# Fitting a Minibinder to an Exposed Strand of an EAL Domain

One tyrosine gives this site its character: it sits on a strand near the target's N-terminus and offers both a broad aromatic ring and a hydroxyl group. The target is an EAL domain-containing protein from bacteria; EAL domains are best known for breaking down the signalling molecule cyclic di-GMP. The binder is a minibinder of 63 residues. Every structure here, and every stated effect on binding, comes from a prediction model and not from a laboratory test.

Target: MGNKQSIYTINLSSSSINDDRFIDFLYEQFALYSISPQCICFEITETVAIANLSKAKQFIQSLQRMGCRFALDDFGVGMSSFAYLKSLPVDYLKIDGSFIRNIVDNPVDSAIVTAMTQISNVMGIKTIAEFVENDAILERITALGIDFAQGYGIGMPRPLG

Starting design, which is the first current lead: MKKYTFEEILEMAEEQSEPILIEEDENGGPVYYRVITLDVDTKDLLSGYINFVKQYRERYDNQ

The two are predicted to dock like this:
């Protein structure tokens, strides 16, 4: 039995990335509430990042300088997507659940996930598999070298109260 | 400017949260994280979530 800790994830829209005062506002909030940035992970989708790679890169770098983690979400738009990853200094890459759900029974999805994992490893980017619903999927993604798993089969959010 | 309560943020986050993220400690043993997630599209909500994080950590997280 290990200790449980929380990581606090914030899904952002393009409006936040395009808001020139967002980083200053966030810094003020961390100071106001005395929050360690290391417990916060920001996420944006691949689509949002690609819309303006230069601004996305600057935004991610600013968050990382404060100590926050950053994840690219819903990754899976094909091989051309890997080229832009060289430009985005993300900490995590979240593999879309549609690939994970079918990974045991669909050799194309399995091959895609394998490629994503291998390239991420070379780039020093940690991979997260979403929607890991059962032990068969968990065993398969573990064998492929995926770093982290999220999903119903791993555990449930705990009720509070 | 709207101020969100802890309970409002908790309810919203519980609806959006994903289960535990697995990581390894320095001895190779599994470390489980509770992942608490919120979609944030306004500064009011961002402020409320950051305050929620402070309160949640004080109540439920191990040191």
């Amino acid at each position: 039995m290990g200790n449980k800790q929380s990581i606090y994830t914030i899904n952002l829209s393009s409006s936040s990335i395009n808001d020139d005062r967002f980083i200053d506002f966030l810094y003020e909030q961390f100071a106001l509430y005395s929050i360690s940035p290391q417990c916060i992970c920001f996420e944006i989708t691949e689509t949002v990042a690609i819309a303006n790679l230069s601004k996305a890169k600057q935004f991610i770098q600013s968050l990382q300088r404060m100590g926050c983690r950053f994840a690219l979400d819903d990754f899976g738009v094909g091989m051309s997507s890997f080229a832009y990853l060289k430009s985005l200094p993300v900490d995590y890459l979240k593999i879309d659940g549609s690939f994970i759900r079918n990974i045991v029974d669909n050799p194309v999805d399995s091959a895609i996930v394998t490629a994503m994992t291998q390239i991420s490893n070379v780039m020093g980017i940690k991979t997260i598999a979403e929607f890991v619903e059962n032990d068969a999927i968990l065993e398969r993604i573990t064998a492929l070298g995926i770093d982290f798993a999220q999903g119903y089969g791993i555990g449930m959010p705990r009720p509070l109260g | 400017m709207k101020k969100y309560t802890f309970e409002e943020i908790l309810e919203m986050a519980e609806e959006q949260s994903e289960p535990i993220l697995i990581e390894e400690d320095e001895n190779g043993g599994p470390v489980y994280y509770r992942v608490i997630t919120l979609d944030v599209d306004t500064k009011d909500l961002l402020s409320g979530y950051i305050n929620f994080v402070k309160q949640y950590r004080e109540r439920y997280d191990n040191q």

The tyrosine is Y8 of the target. Its strand, running from K4 to N11, pairs with the binder's strand 2, where R34, I36 and L38 form backbone hydrogen bonds with it. The binder's helix 2 lies alongside: Y49, V53, Y56 and R57 pack on Y8, while K43, L46 and I50 reach target helix residues such as F22, F25, L26 and F30. Farther off, the binder's E18, P19 and E23 meet the target between F148 and G155. Each variant is compared with the current lead, and its swaps are carried forward only if it is predicted to bind better.

1. The first variant makes the swap Y49→H in the binder's helix 2. It is predicted to impair binding severely, so the current lead stands. Y49 packs on target residues Y8 and I10, and its side chain hydrogen-bonds to the backbone of T9. With H49 the model settles on no trustworthy pose, so no new contacts can be read. Histidine's smaller, more polar ring probably covers this patch less well.

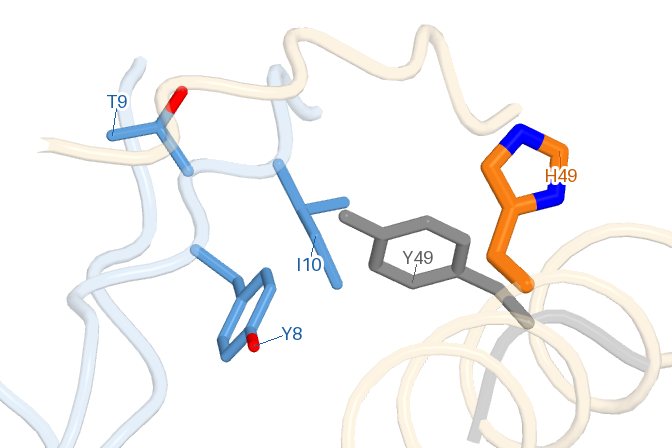
Y49→H, with the old side chain in gray, the new one in orange and target residues Y8, T9 and I10 in blue. In every panel, a dashed line is a polar contact in that particular model; only those that persist from model to model count as bonds in the text.

2. Next comes P19→L, in the binder's strand 1. The predicted effect is positive, and L19 is carried forward. P19 packs on the target's G151 and G155, whereas L19 only grazes Q150, G151, I154 and G155, so closer contact at this position is not the explanation. Elsewhere, I36 and Y56 gain contacts with target L160, and V53 loses I35. Proline is rigid and has no backbone N–H, which may suit a strand poorly.

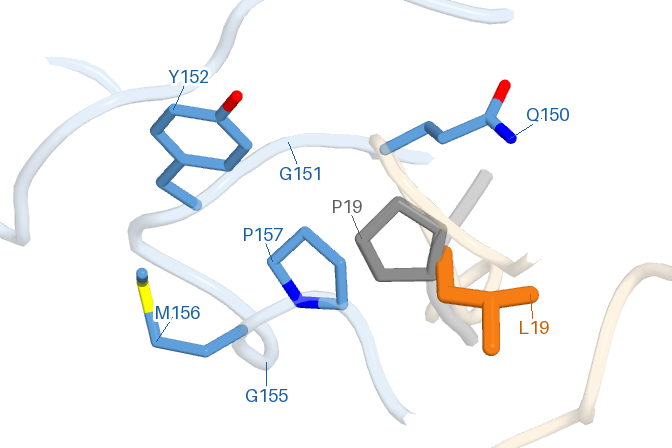
P19→L beside target residues Q150, G151, Y152, G155, M156 and P157.

3. This variant pairs I36→E in strand 2 with S47→P in helix 2. Binding is predicted to suffer badly, and neither swap is kept. In the current lead, I36 packs on target Y8 and L160 and shares backbone hydrogen bonds with I7 and T9; S47 packs on F25 and hydrogen-bonds to Q29. The variant yields no dependable pose. A charge on a greasy patch or a proline within a helix could each be to blame, and the pair cannot be separated.

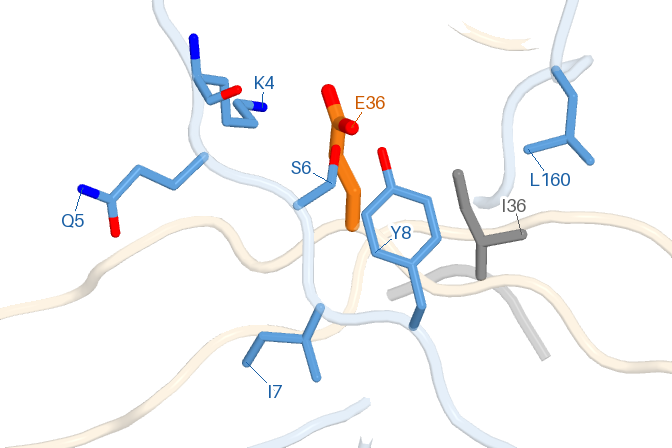
I36→E, laid onto the earlier design's pose, with target residues K4, Q5, S6, I7, Y8 and L160.

4. Two aspartates enter together: Q16→D in a loop and K54→D in helix 2. The predicted effect is strongly negative, and the lead is unchanged. Q16 makes only slight contact with target P157 and R158, while K54 packs on Y33 and I35. No reliable pose emerges for the variant. Aspartate is shorter than lysine and oppositely charged, so it may cover Y33 and I35 poorly, though the share of each swap is unknown.

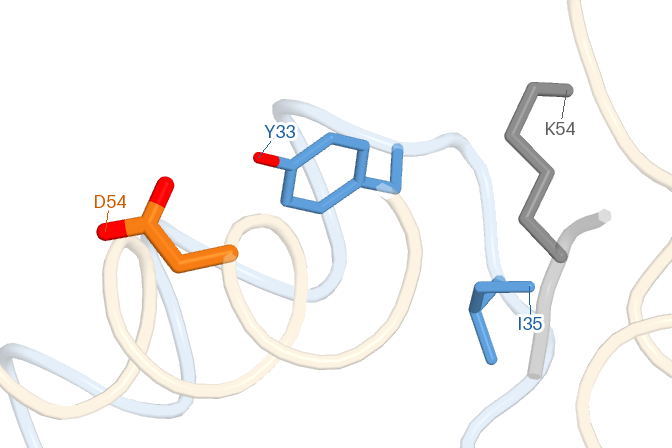
K54→D, laid onto the earlier design's pose, with target residues Y33 and I35.

5. Position 19 returns with L19→E. Binding is predicted to stay about the same, so L19 remains. E19 makes only light contact with target A149 and I154, much as L19 did with its own neighbors. L10 and I36 lose L160, Y32 loses I154, and V53 regains I35. Since a greasy and a charged side chain score alike here, the earlier gain may owe more to removing proline than to adding leucine.

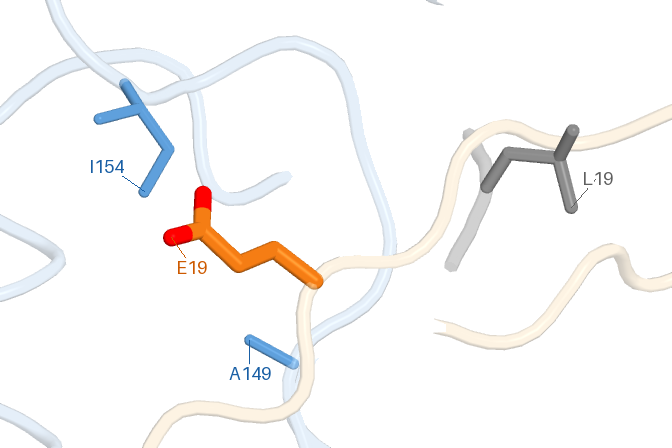
L19→E, with the old binder laid onto the new pose, beside target residues A149 and I154.

6. In strand 2, R34→V and L38→S are made together. The variant is predicted to bind far worse, and both swaps are dropped. R34 shares backbone hydrogen bonds with target Q5 and I7, and L38 does so with T9 and N11. Swapping side chains does not remove those backbone groups, so the listed contacts do not explain the loss of a credible pose. Nor can the two swaps be told apart.

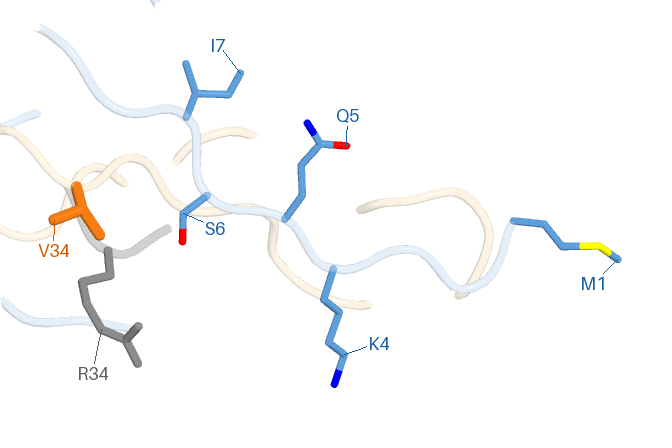
R34→V beside target residues M1, K4, Q5, S6 and I7.

7. Here the swap is E18→L, in the loop before strand 1. A large drop in binding is predicted, and E18 stays. In the current lead, E18 makes only faint contact with target Q150 and G151, so little in the interface foretells such a fall. The model offers no pose it trusts for L18, and the contacts leave the result unexplained.

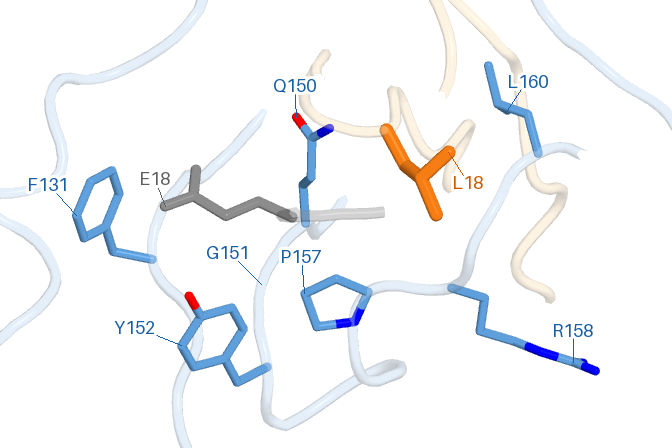
E18→L, laid onto the earlier design's pose, with target residues F131, Q150, G151, Y152, P157, R158 and L160.

8. Helix 2 is revisited with Y49→W. This swap is predicted to impair binding, though less drastically than histidine did, and Y49 is retained. W49 packs on target Y8 and I10, but the side-chain hydrogen bond to the backbone of T9 is gone. E15 gains a salt bridge with R158, which does not make up the difference. Aromatic bulk alone seems insufficient; tyrosine's hydroxyl probably matters too.

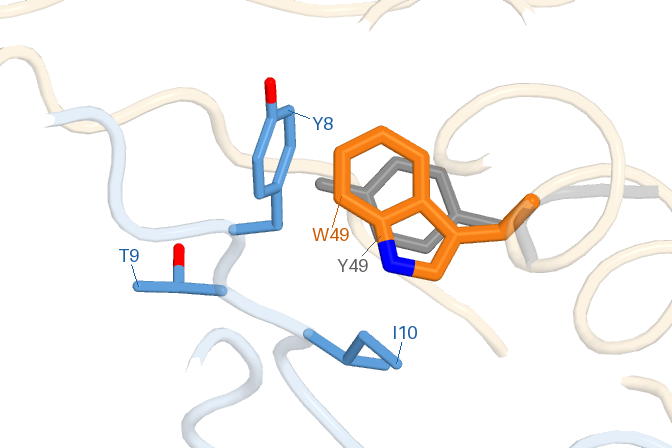
Y49→W beside target residues Y8, T9 and I10.

9. At the end of strand 2, D39→E lengthens an acidic side chain. No real change in binding is predicted, and D39 stays. D39 hydrogen-bonds to target N11; E39 packs on N11 instead. Y56 also loses its contacts with L160, while E15 gains one. The two acids share a charge and differ little in size, which may be why the swap is tolerated.

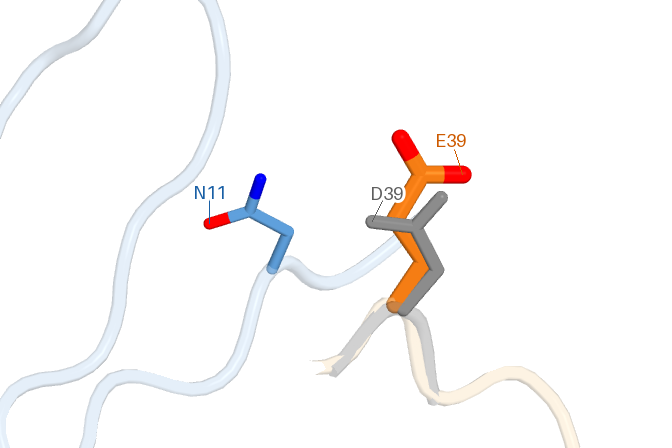
D39→E beside target residue N11.

10. Two neighboring loop swaps, Q16→E and S17→P, are tested as a pair. Binding is predicted to improve, and both are carried forward. Q16 and S17 had only grazed the target, at Y152, P157 and R158. Now E16 hydrogen-bonds to Q150, and P17 packs on G151 while its backbone hydrogen-bonds to Q150. Nearby, L19 packs on F148 and I22 on A149. Proline's rigidity may steady the loop, but the pair must share the credit.

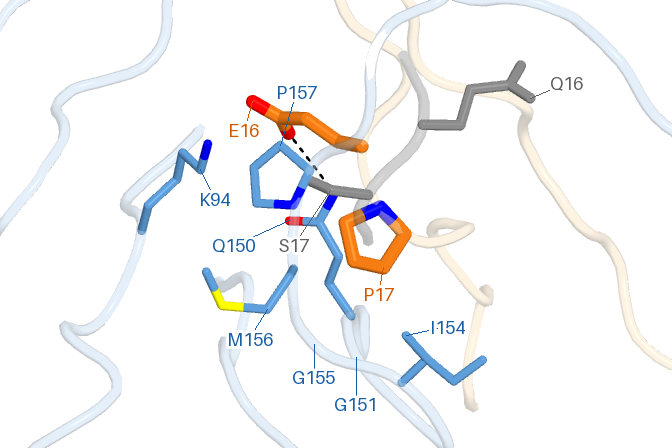
S17→P and Q16→E, with the old binder laid onto the new pose, beside target residues K94, Q150, G151, I154, G155, M156 and P157.

11. Just upstream, E14→G and E15→Y are combined. The predicted effect is sharply negative, and the lead keeps both glutamates. Neither holds a steady contact with the target, so the interface does not account for the result. The variant gives no convincing pose. Glycine's flexibility might loosen the loop, but E15→Y could equally be responsible.

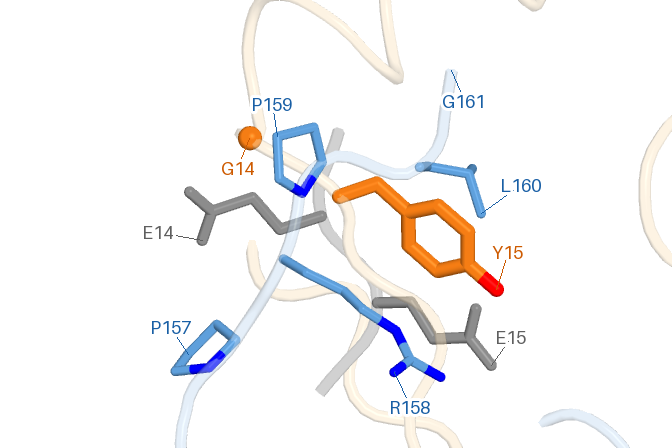
E14→G and E15→Y, laid onto the earlier design's pose, with target residues P157, R158, P159, L160 and G161.

12. V35→A and I36→V trim two neighbors in strand 2. Binding is predicted to fall steeply, and neither swap survives. V35 lightly touches target I7, T9 and Q150; I36 packs on Y8 and shares backbone hydrogen bonds with I7 and T9. The model no longer commits to a pose. Both new side chains are smaller, so lost greasy bulk is a plausible cause, with the blame undivided.

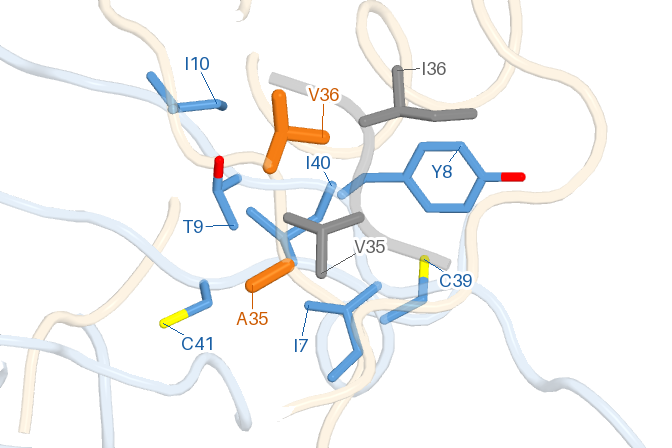
I36→V and V35→A, laid onto the earlier design's pose, with target residues I7, Y8, T9, I10, C39, I40 and C41.

13. K43→L and V53→I both alter helix 2. Together they leave predicted binding about where it was, and the lead is unchanged. K43 forms a salt bridge with target D19 and packs on F25; L43 gives up the charge pairing and packs on R21, F22 and F25. I53 packs on Y8 and I40, as V53 did. Greasy contact may offset the lost salt bridge.

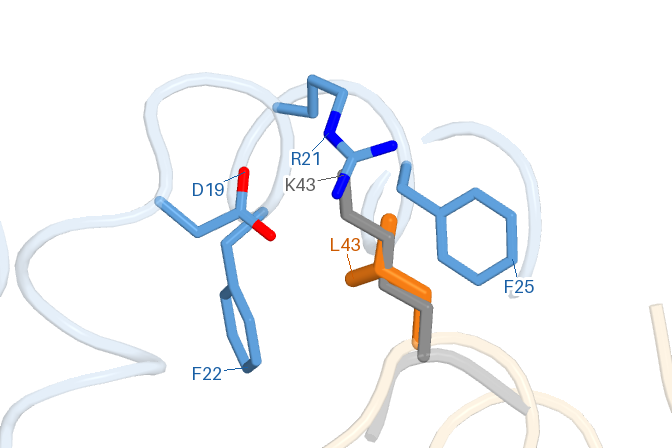
K43→L beside target residues D19, R21, F22 and F25.

14. Near the C-terminus, D61→E is tried alone. Predicted binding is essentially level, and D61 stays. Both side chains hydrogen-bond to target S6 and Y8. Keeping the acid appears to preserve the interaction despite the extra length.

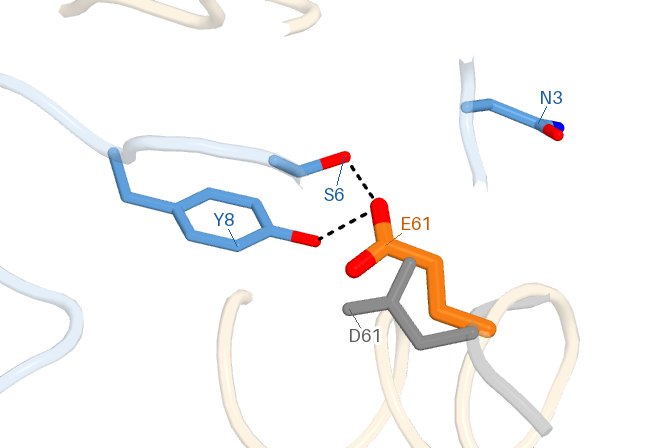
D61→E beside target residues N3, S6 and Y8.

15. V53→I and D61→E are now joined. Once more, no meaningful shift is predicted, and neither is adopted. I53 packs on target Y8 and I40 just as V53 does, and E61 keeps the hydrogen bonds to S6 and Y8. Both swaps are conservative in size and character, which fits the flat result.

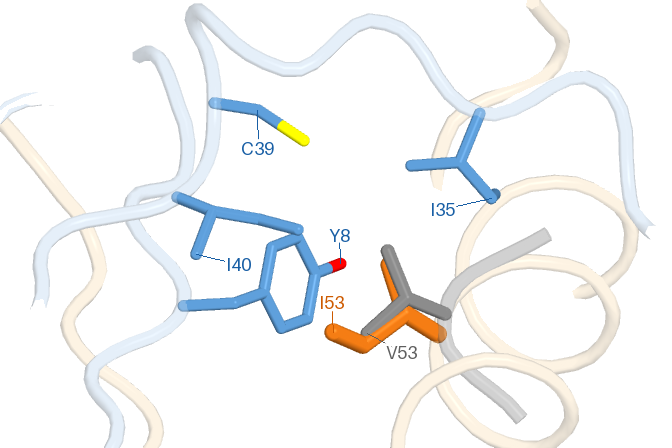
V53→I beside target residues Y8, I35, C39 and I40.

16. K43→N and Y56→Q place two polar amides in helix 2. The variant is predicted to bind much more weakly, so K43 and Y56 remain. K43 has its salt bridge with target D19 and its packing on F25, and Y56 packs on Y8. No usable pose results. Asparagine lacks lysine's charge and length, and glutamine lacks an aromatic ring; either loss could matter.

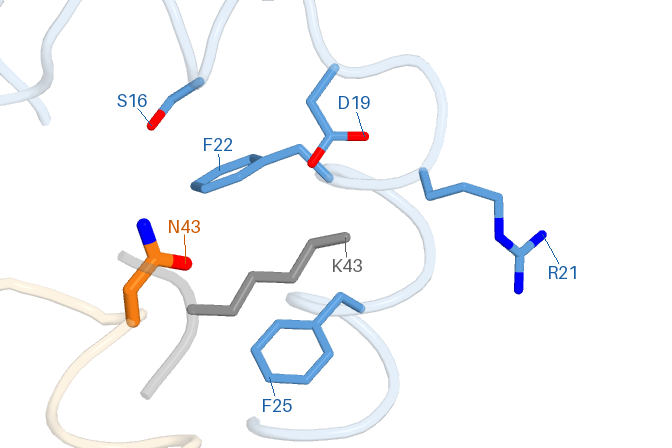
K43→N, laid onto the earlier design's pose, with target residues S16, D19, R21, F22 and F25.

17. E18→L is repeated, this time in the lead that carries E16 and P17. Again a large loss of binding is predicted, and E18 is kept. E18 now has a salt bridge with target K4; L18 packs on Q150 instead. The pose shifts, P17 loses Q150 and G151, and L19 loses F148. Leucine cannot replace the charge pairing, which may contribute to the loss.

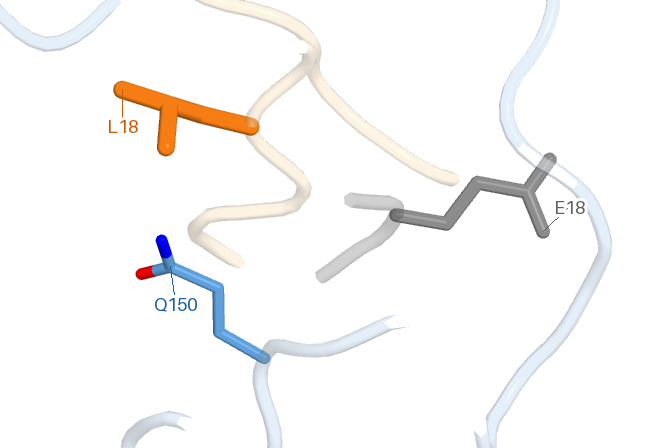
E18→L, with the old binder laid onto the new pose, beside target residue Q150.

18. In helix 1, L10→Y adds an aromatic ring. Predicted binding barely moves, and L10 stays. L10 has no steady contact with the target, whereas Y10 packs on L160 and G161 and hydrogen-bonds to the backbone of L160. R34 also comes near K4, a pairing of like charges that might offset some of the benefit.

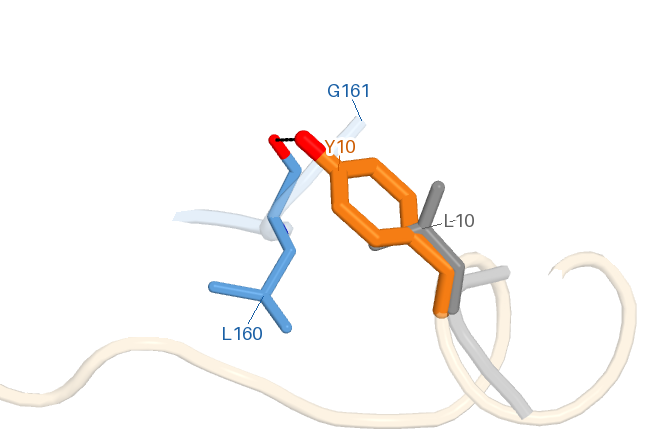
L10→Y beside target residues L160 and G161.

The overall best is therefore the starting design with P19→L, Q16→E and S17→P, and it is predicted to bind far better than the start.

Final design: MKKYTFEEILEMAEEEPELILIEEDENGGPVYYRVITLDVDTKDLLSGYINFVKQYRERYDNQ

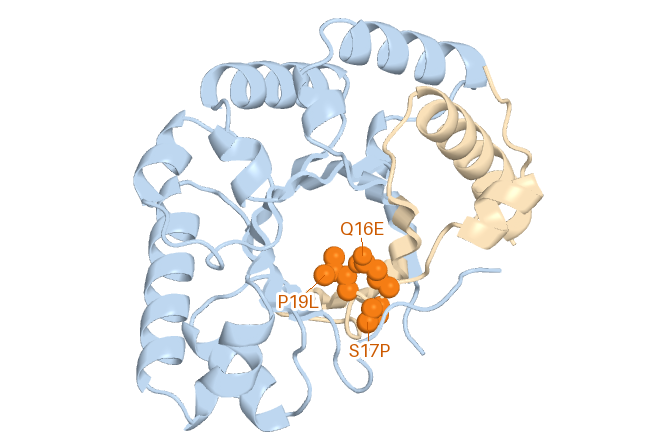
The whole final complex, with the target in pale blue, the binder in pale orange and the side chains that differ from the start as orange spheres.

What does this target want from a binder? The predictions favor a strand laid against K4 to N11, with a helix beside it covering Y8 and the nearby phenylalanines. At position 49 they favor tyrosine, which joins an aromatic ring to a hydroxyl; histidine and tryptophan both fall short. Position 36 seems to want a full-sized greasy side chain, although its swaps were tested only with partners. Position 53 accepts valine or isoleucine.

Charge matters at selected points. An acid at 18 is strongly favored over leucine, and at 39 and 61 aspartate and glutamate serve equally well. At 43, lysine can apparently give way to leucine, while asparagine is doubtful because it was tried only alongside Y56→Q.

Around Q150, the predictions favor E16 and P17 as a pair, followed by a residue other than proline at 19, where leucine and glutamate do equally well. Proline thus looks useful in the loop and unhelpful in the strand. Best avoided are leucine at 18, a lost hydroxyl at 49 and, more tentatively, paired changes in strand 2 or at E14 and E15. New contacts alone are no guarantee: Y10 gains several without a predicted benefit.